Mutations in a Minibinder Against a Cellobiose Phosphotransferase IIB Component

The target was the IIB component of a cellobiose phosphotransferase system from Bacillota, possibly a single domain of the protein.

Target sequence: MLKIVICCGAGMSSSFLAQRLQREVEKRGLQDEINVDFYPLEAAGVANAKEKLENYDVAMCCPHLKIEVNQISKMFPDLKCALYIMPPKMYGTLYFDEVIQDAKDVKEAFDKTHMIPFHFPGEENPLMIRRCEAYRNRHQHKYD

Starting binder, a 93-residue minibinder: GFENLSEQQKEDVIELLDIFRDHAKLQLPILKESGKKEPLKAIKDNRKTMAKMIKELGLEEVQDEFDEMYDILEEMVKNGDPEKMKELIEAFQ

The site on the target combined nonpolar side chains, including M12, F16, L127 and M128, with a helical stretch bearing P88, Y91 and G92. Charge came from E42, K89 and R130. The binder addressed this surface with its first two helices. Every structure here was modelled, and every effect on binding came from computation rather than experiment.

1. When I19→V was introduced into the starting design, predicted binding became far looser. In the first helix, isoleucine had rested against target P88. Valine, a carbon shorter, may have fallen short of the proline ring, although the variant could not be placed reliably on the target. The starting design remained the running best.

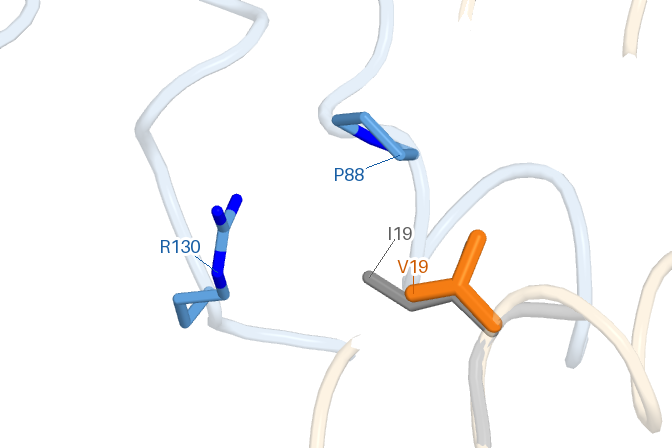
I19→V overlaid on the earlier pose near target P88 and R130, with the old side chain gray, the new one orange and target residues blue. Here and below, any dashes link polar atoms that lie close in one sampled model; the description keeps to bonds found in a majority of the models.

2. The Q27→V variant, set against the running best, was predicted to bind far more weakly and was dropped. This first-helix glutamine had only grazed target S13 and Y91, so its contacts did not explain the loss. Valine's poor fit to helices possibly contributed.

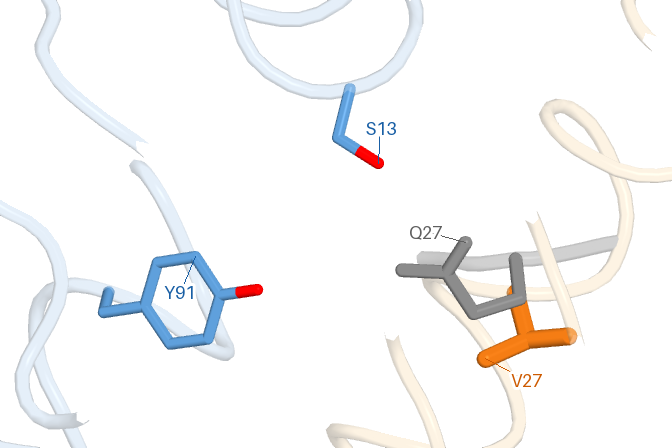
Q27→V overlaid on the earlier pose, with target S13 and Y91.

3. S34→A made modelled binding much weaker. Serine, late in the first helix, had lain against target M12. Alanine lacks only the hydroxyl, which suggested that this group supported the local geometry, but no dependable complex emerged to show how. Serine stayed.

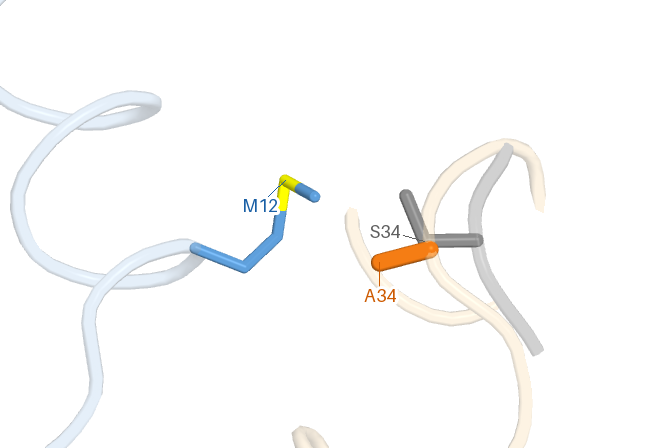
S34→A overlaid on the earlier pose, with target M12.

4. With E33→L introduced, predicted binding held about steady. The first-helix glutamate had skimmed target F16, and leucine found no lasting partner. Elsewhere, binder D12 gained a salt bridge to target R130 and binder L57 settled against that arginine, while binder I19 lost its packing with target P88. These shifts may have cancelled, and the mutation was not kept.

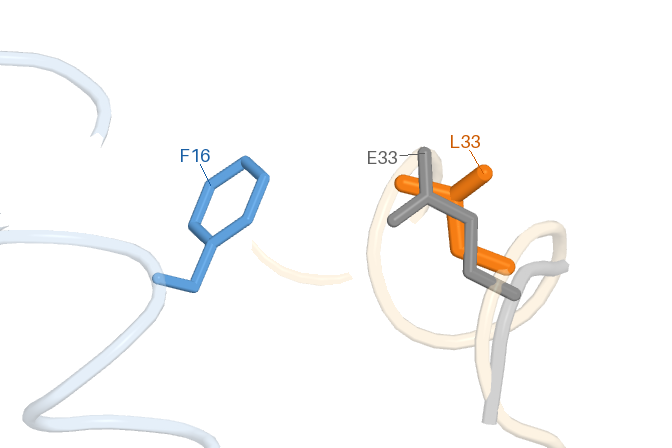
E33→L beside target F16.

5. Compared with the running best, the E56→Q variant bound far more weakly in the prediction. This second-helix glutamate had formed a hydrogen bond to target N125. A neutral amide is generally a weaker acceptor than a carboxylate, perhaps explaining why the variant lacked a well-defined binding mode. Glutamate was retained.

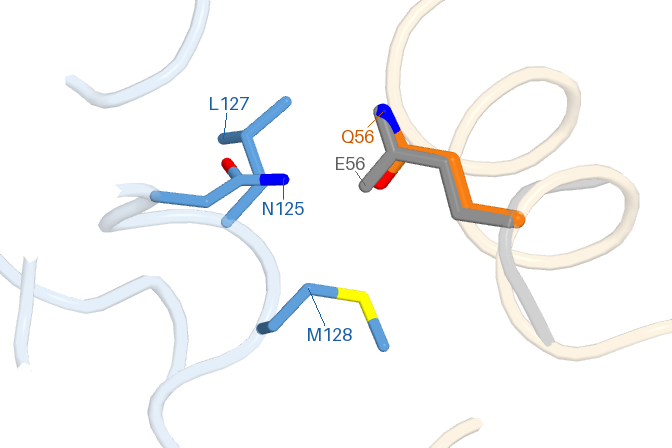
E56→Q overlaid on the earlier pose, with target N125, L127 and M128.

6. L26→F made computed binding much weaker and was discarded. From the first helix, leucine had fitted against target Y91 and G92. A glycine lets a partner approach the backbone closely, and the larger, rigid ring may not have suited that spacing, though its placement was uncertain.

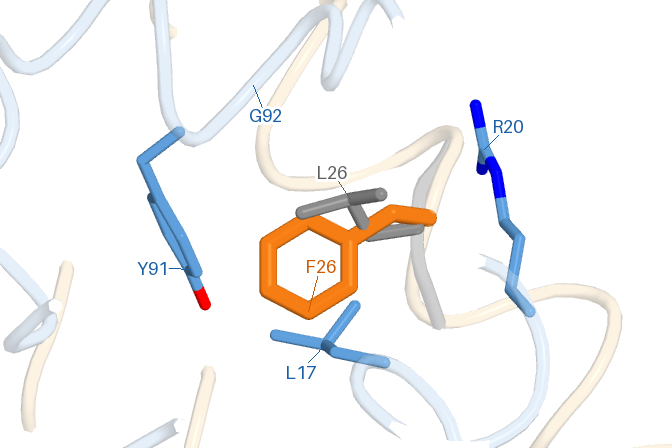
L26→F overlaid on the earlier pose, with target L17, R20, Y91 and G92.

7. Introducing D22→N gave far looser predicted binding, with no trustworthy arrangement of the partners. The first-helix aspartate had sat against target G92. Since asparagine is nearly the same size, the loss pointed to a role for negative charge, plausibly because target K89 lay nearby. Aspartate stayed.

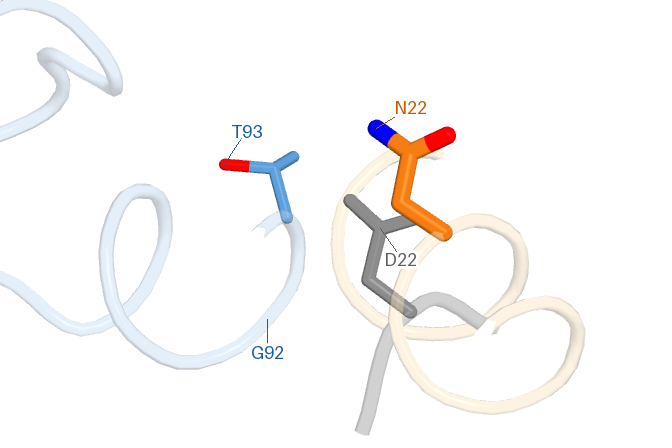
D22→N beside target G92 and T93.

8. Against the running best, the M53→D variant was expected to bind far more weakly. Methionine had reached from the second helix to target P88. Aspartate is shorter and costly to strip of water, so it was probably a poor partner for that nonpolar ring. The design was set aside.

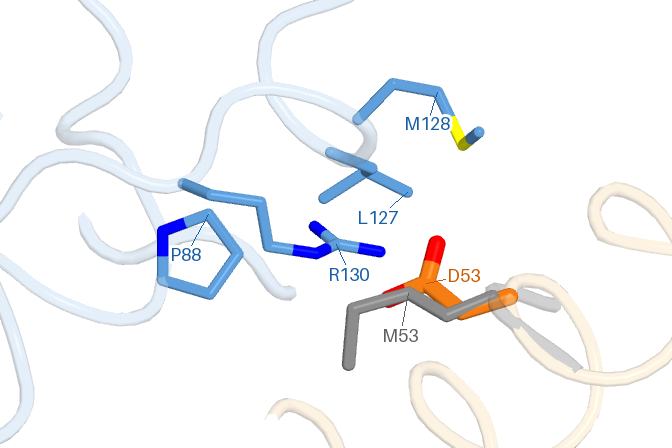
M53→D overlaid on the earlier pose, with target P88, L127, M128 and R130.

9. Q27→M made predicted binding much weaker and was not adopted. Unlike valine, methionine suits helices and resembles glutamine in length, so helix preference could not account for both results. Glutamine's faint contacts with target S13 and Y91 offered no explanation either.

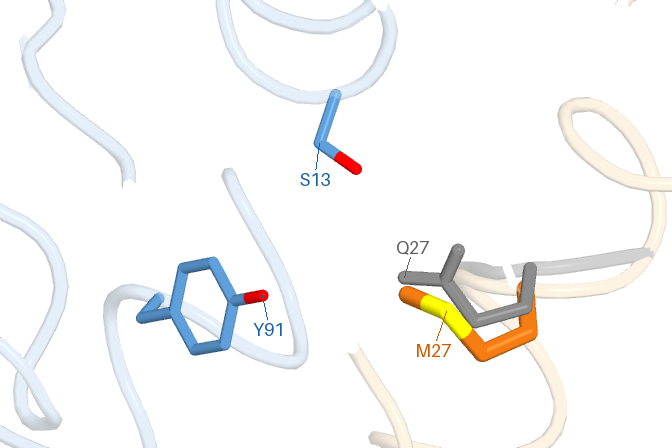
Q27→M overlaid on the earlier pose, with target S13 and Y91.

10. When H23→F was introduced, modelled binding loosened sharply. This first-helix histidine had nestled against target P88 and Y91 while hydrogen-bonding to the P88 backbone. Phenylalanine preserved an aromatic ring but offered no donor, a likely reason the complex became uncertain. Histidine was kept.

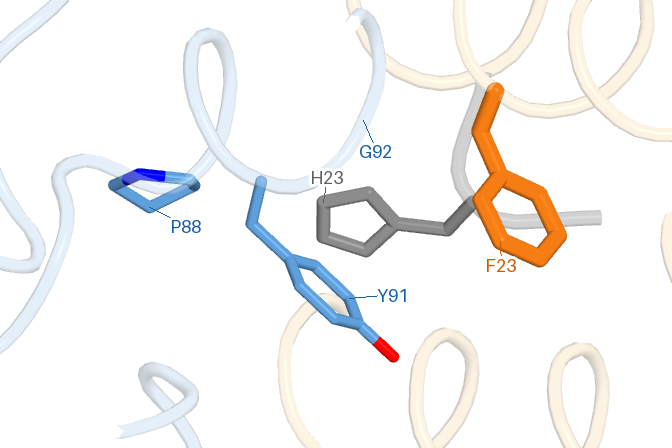
H23→F beside target P88, Y91 and G92.

11. The M53→W variant was predicted to bind far more weakly than the running best and was dropped. Tryptophan is hydrophobic, yet gave no convincing replacement for methionine's contact with target P88. Taken with the aspartate result, this suggested a need for a slender, flexible, nonpolar side chain.

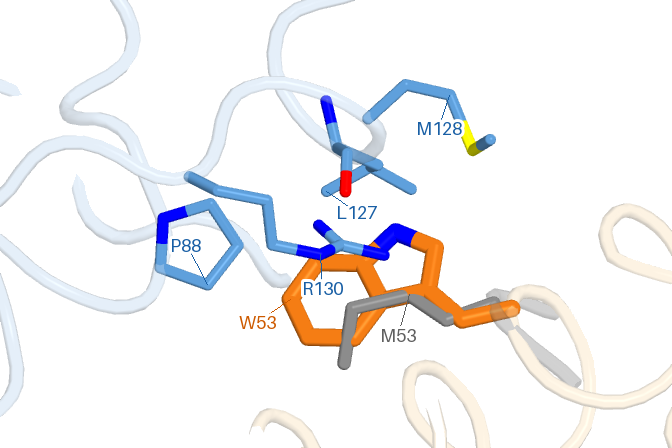
M53→W overlaid on the earlier pose, with target P88, L127, M128 and R130.

12. E38→Y made computed binding much weaker. The second-helix glutamate had leaned on target M12. Aromatic rings often pair well with methionine, but this one may have been too bulky; the model was too uncertain to tell. The running best was unchanged.

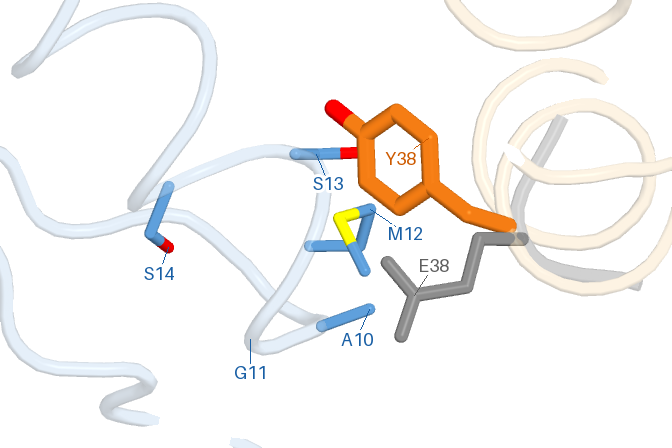
E38→Y overlaid on the earlier pose, with target A10 through S14.

13. Introducing E15→R led to far looser predicted binding. In the first helix, glutamate had formed salt bridges with target K89 and R130 and had also lain along R130. Arginine presumably met repulsion from these basic residues, and it was not carried forward.

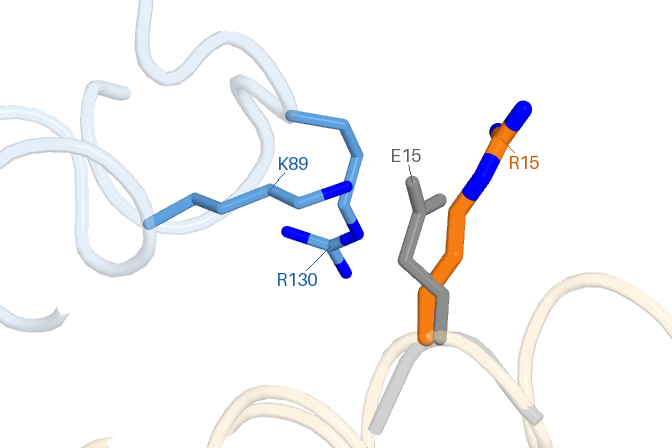
E15→R overlaid on the earlier pose, with target K89 and R130.

14. Relative to the running best, the E15→A variant bound far more weakly in the model and was discarded. Alanine introduced no repulsion. More likely, it gave up the salt bridges and the packing against target R130 while supplying nothing in return.

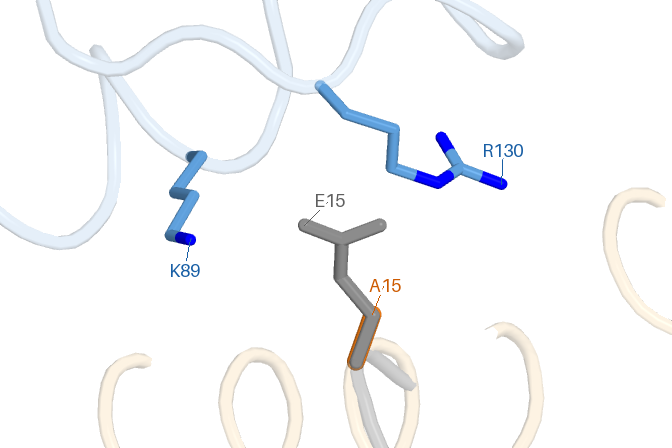
E15→A overlaid on the earlier pose, with target K89 and R130.

15. H23→S made predicted binding much weaker. Serine can donate a hydrogen bond, but was probably too short to reach the target P88 backbone or cover Y91. Since neither a ring nor a small donor had sufficed, histidine seemed to matter for combining reach with polarity, and it stayed.

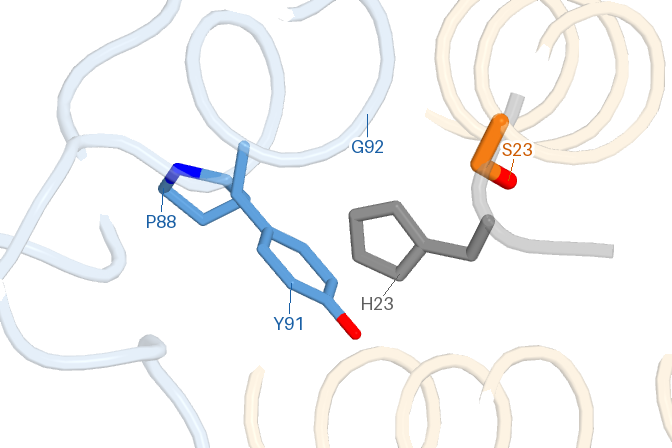
H23→S beside target P88, Y91 and G92.

16. When E15→F was introduced, predicted binding became far tighter, and this design became the running best. Phenylalanine gave up glutamate's salt bridges but still lay against target R130, where an aromatic face could suit the flat, cationic guanidinium group. Other binder residues took over the charge pairing, D12 with target R130 and D22 with target K89. The contrast with alanine suggested that this rearrangement depended on the ring's packing.

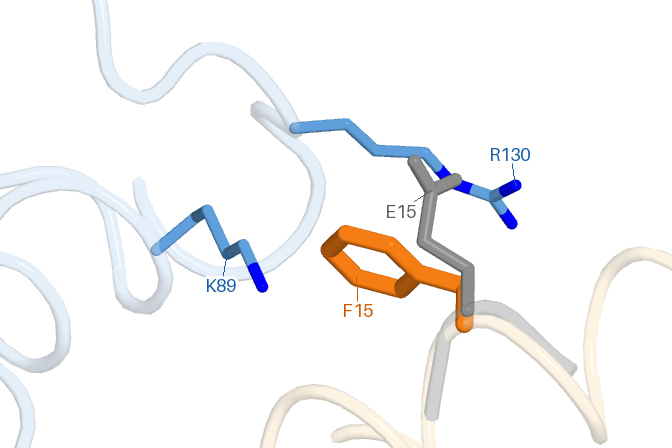
E15→F beside target K89 and R130.

17. The A42→H variant, compared with the running best that now carried F15, was predicted to bind more weakly. In the second helix, alanine had just brushed target S13, whereas histidine pressed against it and hydrogen-bonded to target Y91. The added contacts did not explain the decline, though crowding or burial of polar atoms might have outweighed them. Alanine was retained.

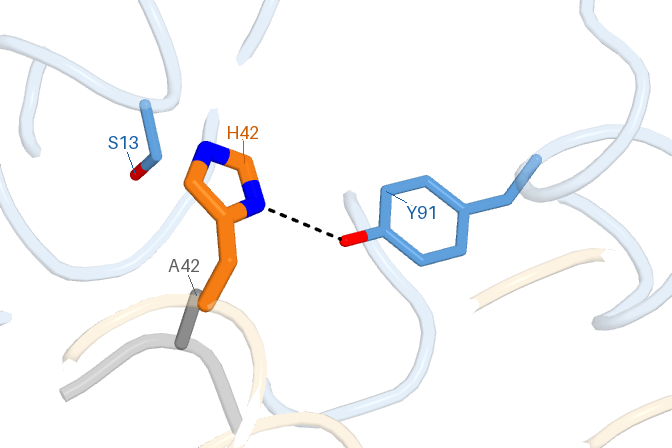
A42→H beside target S13 and Y91.

18. Q27→L made modelled binding stronger and was kept. Glutamine had marginally contacted target S13, and leucine had no persistent target contact, so the benefit seemed indirect. Binder N46 gained a hydrogen bond to target Y91, and binder T49 another to the target H64 backbone, while binder H23 lost its packing against target P88 but kept its hydrogen bond. Leucine's shape may have adjusted how the helices sat. Valine and methionine had been tested without F15, however, so shape and background could not be separated.

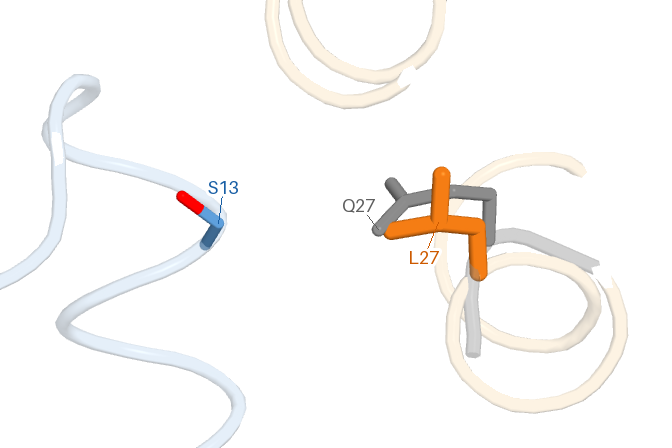
Q27→L beside target S13.

The best design overall was E15→F/Q27→L, with a confidently modelled interface and far stronger predicted binding than the start.

Final sequence: GFENLSEQQKEDVIFLLDIFRDHAKLLLPILKESGKKEPLKAIKDNRKTMAKMIKELGLEEVQDEFDEMYDILEEMVKNGDPEKMKELIEAFQ

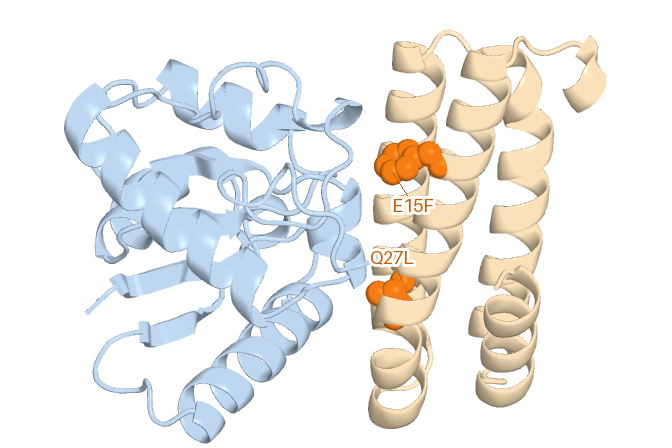
The whole final complex, with the target pale blue, the binder pale orange and the side chains from E15→F/Q27→L as orange spheres.

Against this target, the predictions favored an aromatic ring at binder position 15 beside target R130, with acids at 12 and 22 pairing with target R130 and K89. Around target P88 and Y91 they favored closely fitted binder side chains: isoleucine at 19, a hydrogen-bonding histidine at 23, leucine at 26 and flexible methionine at 53. Binder S34 and E38 were preferred at target M12, as was the carboxylate of binder E56 at target N125. Leucine at 27 helped in the presence of F15, apparently indirectly. Binder P29 and I30 covered target F16, and binder K41 paired with target E42, but these positions went untested.

The predictions disfavored a positive charge or a very small side chain at binder position 15, amides in place of the acids at 22 and 56, shorter side chains at 19, 23 and 53, and bulky rings at 26, 38, 42 and 53. Even conservative mutations often left no reliable complex, and added contacts alone did not ensure tighter predicted binding.